Tuning a nanobody against a MerR-type domain

The target, an HTH merR-type domain-containing protein from unclassified Nitrosomonadales, possibly just one domain of it: MSSKTHVCIDELAALLGISEAEVLEYEKLGAIPPSEPHYLPGDTRRIYPRQEALEMWADWKSYCEFLDEEGGTNHANH

The starting nanobody: QVQLQESGGGLVQAGGSLRLSCAASGTISGISLMGWYRQAPGKERELVAGITKYGFTSYADSVKSRFTISRDNAKNTVYLQMNSLKPEDTAVYYCAAWDFRLKRLTYWGQGTQVTVSS

Modelled complex:
């Protein structure tokens, strides 16, 4: 269990069980929080808030399950 | 246990507006989605609008563009702004909350009456 506050895209993808390309797509859709600049000087990698990303992703999955149970469309309001 | 308390219902003329509120209290950590259902006399309960903690929304087609759902997570409160009300919107409006572990709407408020007169 990591206690890091932020993670790079490769670790976030692993935590969520999706590809890095999917992380970027879901960020665009609003299912993953926007990336932030790395806190270390000179590091050009983008980072994600770990806990918020896990919570928002779980929220997105619950939303999808709700839509499936209601028999509705799989729309998200973006 | 989770308690849902609705407020804001009432009588309004067609074309008018109302704002419903639903405050959640208790052991709310299991709640991900909250929303509004309505039931008119002789009809089945139907989804009006729902919103998740992070802002994913769903609306019934009959209320799109007229109703707006919003959520204040600090207050654990969900709001339904109802504009351009029609007599067909007359119903008891129920707040409901999704339990992510049971994967169903487990918690329901007691309901608030909305009556739209022509």
């Amino acid at each position: 269990m990591s206690s890091k506050t932020h993670v790079c895209i490769d670790e976030l993808a692993a935590l969520l069980g999706i590809s890095e390309a999917e992380v970027l797509e879901y960020e665009k859709l609003g299912a993953i929080p926007p990336s932030e600049p790395h806190y270390l000087p000179g590091d050009t990698r983008r980072i994600y808030p770990r806990q918020e990303a896990l919570e928002m992703w779980a929220d997105w999955k619950s939303y999808c399950e709700f839509l499936d149970e209601e028999g509705g469309t799989n729309h998200a309001n973006h | 246990q989770v308690q849902l308390q609705e407020s804001g219902g009432g009588l309004v003329q067609a074309g008018g507006s109302l704002r419903l509120s639903c405050a959640a209290s208790g052991t709310i950590s299991g709640i991900s989605l909250m929303g509004w259902y309505r039931q008119a006399p002789g009809k089945e309960r139907e989804l009006v609008a729902g919103i998740t903690k992070y802002g994913f929304t769903s609306y019934a087609d009959s209320v799109k563009s007229r109703f707006t759902i919003s959520r204040d997570n600090a207050k654990n409160t969900v709001y339904l702004q109802m504009n351009s009300l029609k007599p067909e919107d007359t119903a008891v409006y129920y707040c409901a909350a999704w339990d992510f572990r049971l994967k169903r709407l487990t918690y329901w408020g007691q309901g608030t009456q909305v009556t739209v007169s022509s």

The site is a largely acidic and aromatic helical stretch from target Glu55 to Glu70, with neighbouring residues around Ala31 and in the C-terminal tail. The nanobody meets it with all three CDR loops and some framework. Numbering runs sequentially along each chain, without an antibody scheme.

Nothing here has been tested at the bench: structures and binding outcomes alike are computed. Each variant is built on and compared with the template, the best design so far. Substitutions always belong to the binder.

Problem: What does T57Y do in CDR2?

Solution: The modelled interaction gets stronger, and this variant becomes the template. Binder Tyr57 keeps the threonine's backbone hydrogen bond to target Tyr63 and adds packing against His75 in the target's tail. The ring's longer reach may explain the gain.

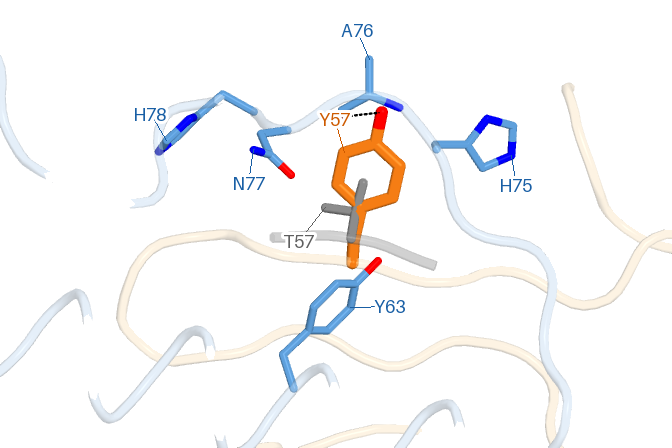
T57Y beside target Tyr63 and His75, with the old side chain gray, the new one orange and target residues blue. These views use one predicted model apiece and draw its polar contacts as dashes; the discussion ignores those that don't recur across predictions.

Problem: How does L105P fare in CDR3?

Solution: It makes the modelled interaction much weaker, with no reliable pose, and is dropped. Binder Leu105 only grazes target Glu70, so that contact explains little. Proline restricts the backbone and removes an amide hydrogen, which may distort the loop.

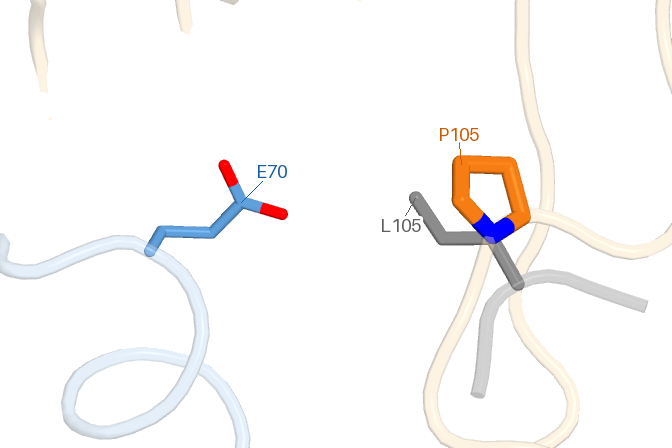
L105P near target Glu70.

Problem: What follows from L33V in CDR1 with W98Y in CDR3?

Solution: A weaker modelled interaction, so the template stays. Binder Val33 still rests on target Phe66, as the leucine does. Binder Tyr98 keeps target Glu65 and Phe66 but loses the tryptophan's packing on Glu69 and hydrogen bond to Ser62. The smaller ring may cover too little helix, though the valine could share the blame.

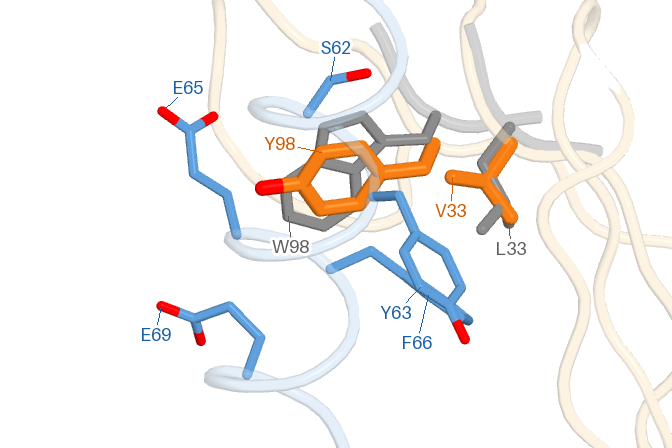
W98Y and L33V with target Ser62, Glu65, Phe66 and Glu69.

Problem: What about S32N in CDR1 with T52N, F56L and Y57F in CDR2?

Solution: The modelled interaction weakens sharply, leaving no trustworthy pose, and none is kept. In the template, binder Ser32 and Thr52 hydrogen-bond to target Ser62 and Asp59 respectively, while binder Phe56 packs widely, including on target Trp60 and Tyr63. Leucine probably covers less of that aromatic surface, but no single cause can be separated.

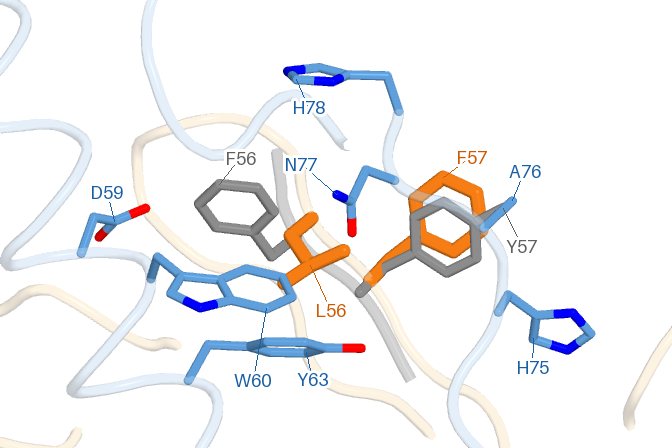
F56L and Y57F laid onto the template's pose, near target Trp60, Tyr63 and His75.

Problem: How does the binder respond to T52S, Y54R, Y57F and Y59R?

Solution: Its modelled interaction gets weaker, and the set is discarded. Binder Ser52 keeps the hydrogen bond to target Asp59 but, lacking threonine's methyl, stops packing on Asp59 and Tyr63. Binder Arg54 trades contacts with target Glu55 and His78 for a salt bridge to Glu52. Binder Phe57 loses target His75, and binder Arg59 finds no steady partner. Lost packing seems to outweigh the charge pair and some extra contact from binder Leu33.

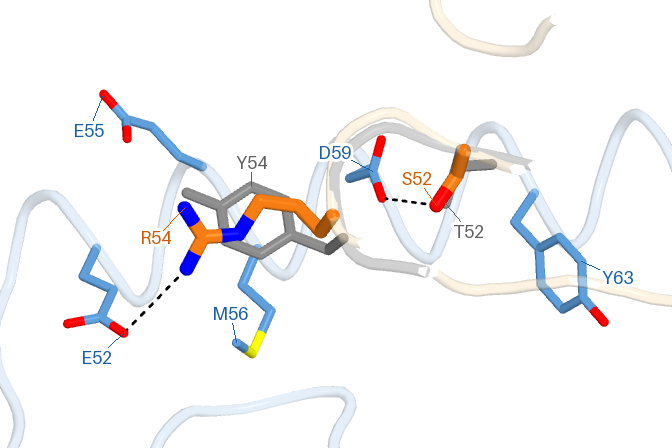
Y54R and T52S with target Glu52, Glu55, Asp59 and Tyr63.

Problem: What happens with Y54F and F56W in CDR2?

Solution: The modelled interaction strengthens, giving a new template. Binder Phe54 gives up hydrogen bonds to target Glu55 and His78 but still lies on Glu55, Met56 and Asp59. Binder Trp56 keeps target Ala31, Trp60, Tyr63 and His78, reaching Leu29 while leaving Gly30, Met56 and Asp59. The broader indole may fit this hydrophobic patch better, although the two substitutions are not tested apart.

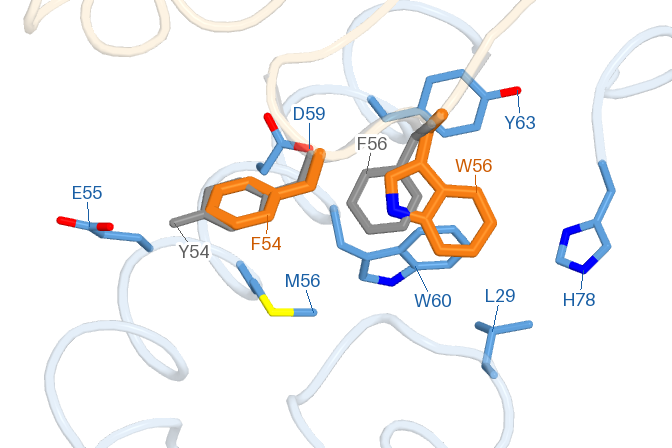
F56W and Y54F with target Leu29, Glu55, Met56, Trp60 and Tyr63.

Problem: Does K53R make a difference in CDR2?

Solution: The modelled interaction is essentially unchanged, so the template stands. Lysine and arginine both bond to target Asp59 through their backbone, which presumably makes them interchangeable here.

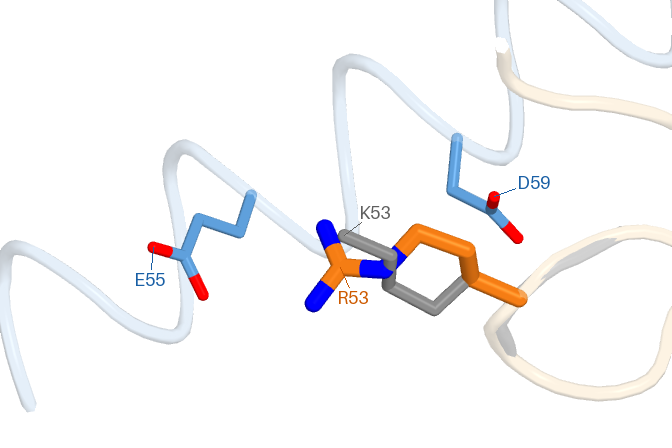
K53R near target Glu55 and Asp59.

Problem: What comes of combining S32E, F54M, Y57R and F100W?

Solution: The modelled interaction is far weaker, no dependable pose emerges, and the variant is set aside. S32E replaces a small hydrogen-bond partner of target Ser62 with a negative charge near an acidic helix. F54M and Y57R remove rings that pack on the target, while F100W adds bulk where there is little contact. Any of these could contribute.

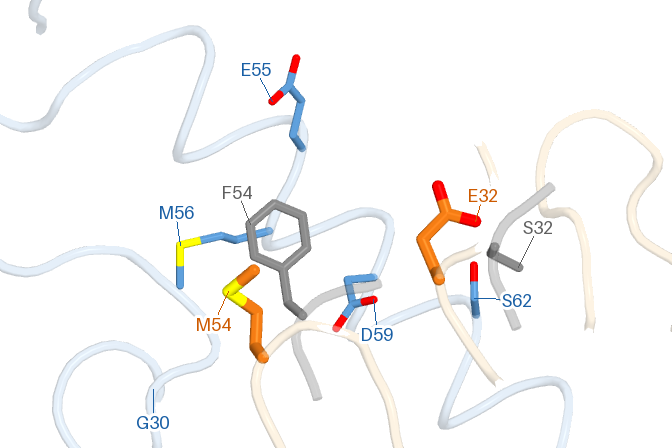
F54M and S32E with target Glu55, Met56, Asp59 and Ser62.

Problem: What is the effect of Y57L alone?

Solution: The modelled interaction holds about level, and the tyrosine stays. Binder Leu57 retains the backbone bond to target Tyr63 and replaces packing on Asn77 with a backbone bond to Ala76. Binder Trp56 picks up target Asn77, while binder Ser32 loses its bond to target Ser62. The ring at 57 appears dispensable in this template.

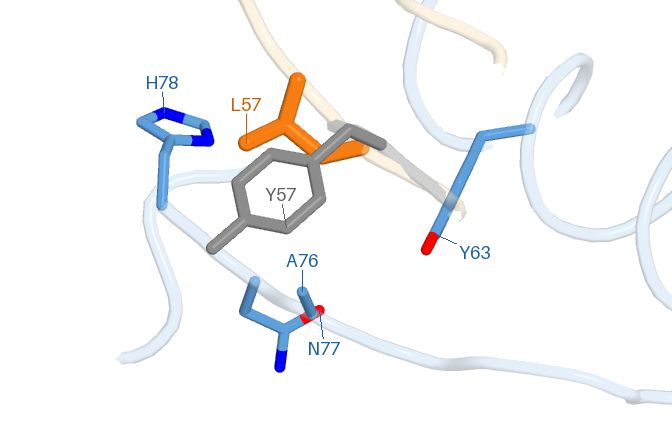
Y57L with target Tyr63, Ala76 and Asn77.

Problem: Where do L33I, F54N, S58L and F100N lead?

Solution: To much the same modelled interaction, so they are not adopted. Binder Asn54 loses packing on target Glu55 and Met56 but adds hydrogen bonds to Asp59 and His78. Binder Leu58 packs on target Phe66 and Leu67, where serine makes little contact. Binder Ile33 and Asn100 engage target Ser62 as binder Ser32 releases it. Gains and losses may cancel.

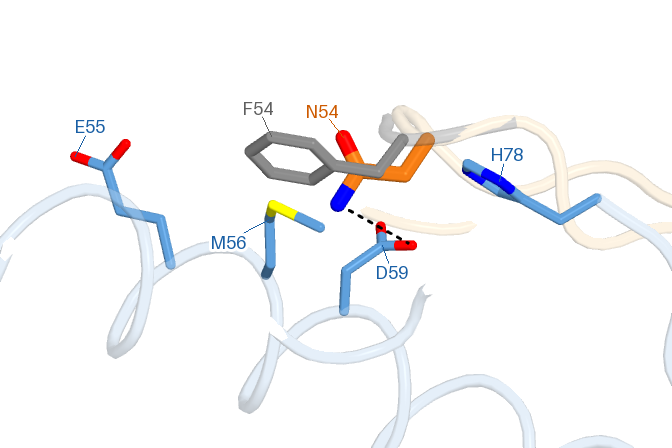
F54N with target Glu55, Met56, Asp59 and His78.

Problem: How do T52K and G55N play out in CDR2?

Solution: The modelled interaction becomes much weaker, without a credible pose, and both are rejected. Binder Thr52 sits against target Asp59 and Tyr63, where a long lysine may not fit despite its complementary charge. Binder Gly55 only brushes target Asp59, but its flexibility may help the loop turn.

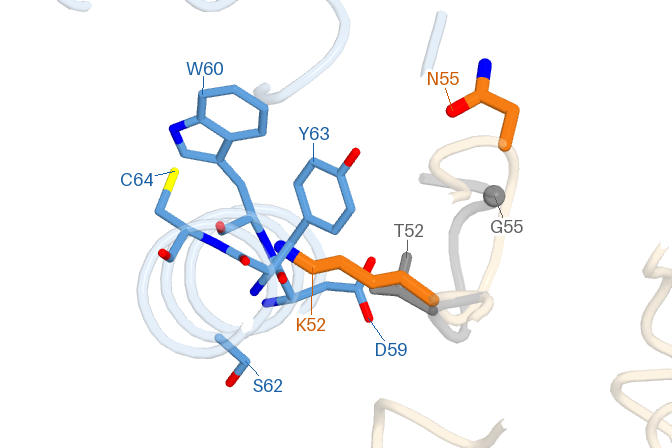
T52K and G55N laid onto the template's pose, near target Asp59 and Tyr63.

Problem: What do L33E and S58W do together?

Solution: They greatly weaken the modelled interaction and are left behind. Binder Glu33 stays on target Phe66 and adds hydrogen bonds to Ser62 and the Tyr63 backbone. Binder Trp58 packs on target Tyr63, Phe66 and Leu67. However, binder Ser32 loses target Ser62, and binder Trp98 loses target Glu65. The contacts alone hardly explain so large a drop; burying a charge or crowding the helix might.

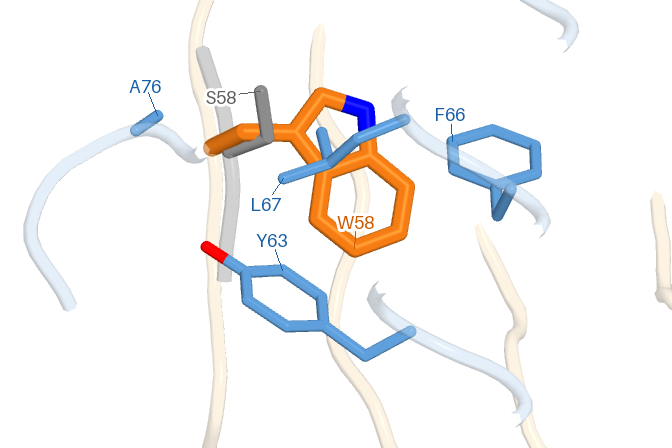
S58W with target Tyr63, Phe66 and Leu67.

Problem: What results from G30N in CDR1 with K53R, Y57T and S58A in CDR2?

Solution: A stronger modelled interaction, and all four enter the template. Binder Thr57 keeps its bond to target Tyr63 and swaps packing on Asn77 for two hydrogen bonds to that residue's backbone. Binder Ala58 gains packing on target Asn74, and binder Leu105 on target Phe66. Binder position 30 still has no steady contact, and position 53 keeps its backbone bond. Smaller side chains may let the tail settle closer, but the credit cannot be divided.

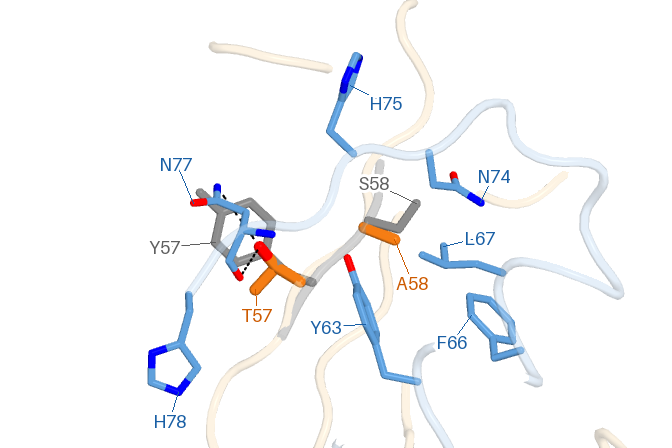
Y57T and S58A with target Tyr63, Asn74 and Asn77.

Problem: What if R53K, F54Y, W56F and A58S restore four starting residues?

Solution: The modelled interaction gets weaker, so the template is retained. Binder Tyr54 regains its hydrogen bond to target Glu55 but loses the one to His78. Binder Phe56 exchanges target Leu29 and His78 for Gly30 and Asp59, and binder Ser58 lets go of target Asn74. With position 53 bonding as before, a looser hold on the tail and Leu29 is a plausible cause.

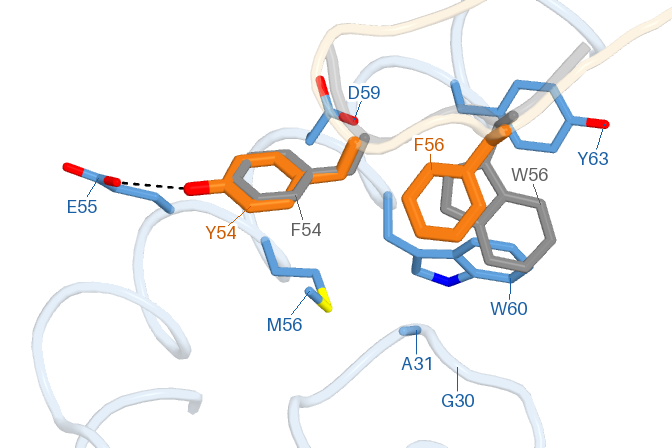
W56F and F54Y with target Ala31, Glu55, Trp60 and Tyr63.

Problem: How does T57I compare?

Solution: There is no appreciable change in the modelled interaction, and threonine remains. Binder Ile57 keeps the backbone bond to target Tyr63 but loses both bonds to Asn77, suggesting that those two add little by themselves.

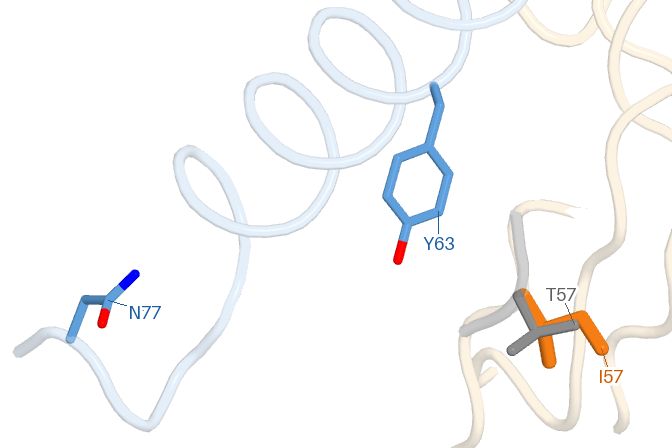
T57I with target Tyr63 and Asn77.

Problem: What does pairing F54L with W56F do?

Solution: The modelled interaction turns far weaker, no convincing pose is found, and the pair is dropped. In the template, these two rings cover the target from Glu55 to Tyr63, plus Leu29. Earlier designs hold a pose with binder Phe56, so the leucine, or shrinking both residues together, is the likelier cause.

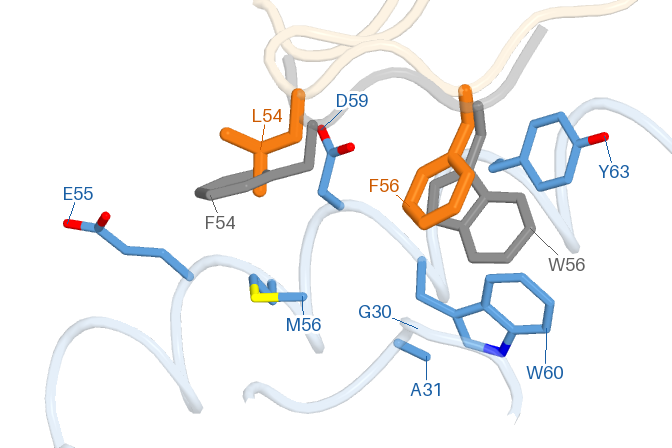
W56F and F54L with target Met56, Asp59, Trp60 and Tyr63.

The best design carries G30N, K53R, Y54F, F56W and S58A, with position 57 back at threonine. Its modelled interaction is much stronger than the starting nanobody's, and its interface is confidently predicted.

Its sequence: QVQLQESGGGLVQAGGSLRLSCAASGTISNISLMGWYRQAPGKERELVAGITRFGWTAYADSVKSRFTISRDNAKNTVYLQMNSLKPEDTAVYYCAAWDFRLKRLTYWGQGTQVTVSS

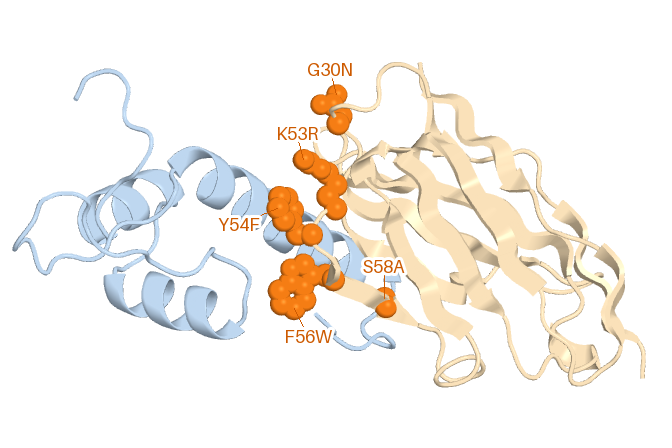
The final complex, with the target pale blue, the binder pale orange and side chains that differ from the start as orange spheres.

The predictions favor a binder anchored by CDR2. Compact Thr52 and the backbone of positions 53 and 54 hold target Asp59. Binder Phe54 lies over target Glu55 and Met56, though asparagine is tolerated there in one combination, and binder Trp56 covers target Leu29, Ala31, Trp60 and Tyr63. Binder position 57 bonds to target Tyr63 through its backbone and accepts several uncharged side chains, while a small Ala58 suits the tail.

Further along the helix, the predictions favor hydrophobic cover for target Phe66, supplied by binder Leu33, Leu47, Trp98 and Leu105. Polar contacts line the edges: binder Ser32 with target Ser62, binder Tyr37 with target Glu70, binder Lys64 with target His75, and binder Lys103 with target Glu65.

The models argue against proline at binder position 105. On the less certain evidence of combined substitutions, they also disfavor acidic residues at 32 or 33, a long side chain at 52, tryptophan at 58, and smaller rings or chains at 56 and 98. Adding positive charge is no shortcut on this acidic site, where the predictions seem to reward a close fit.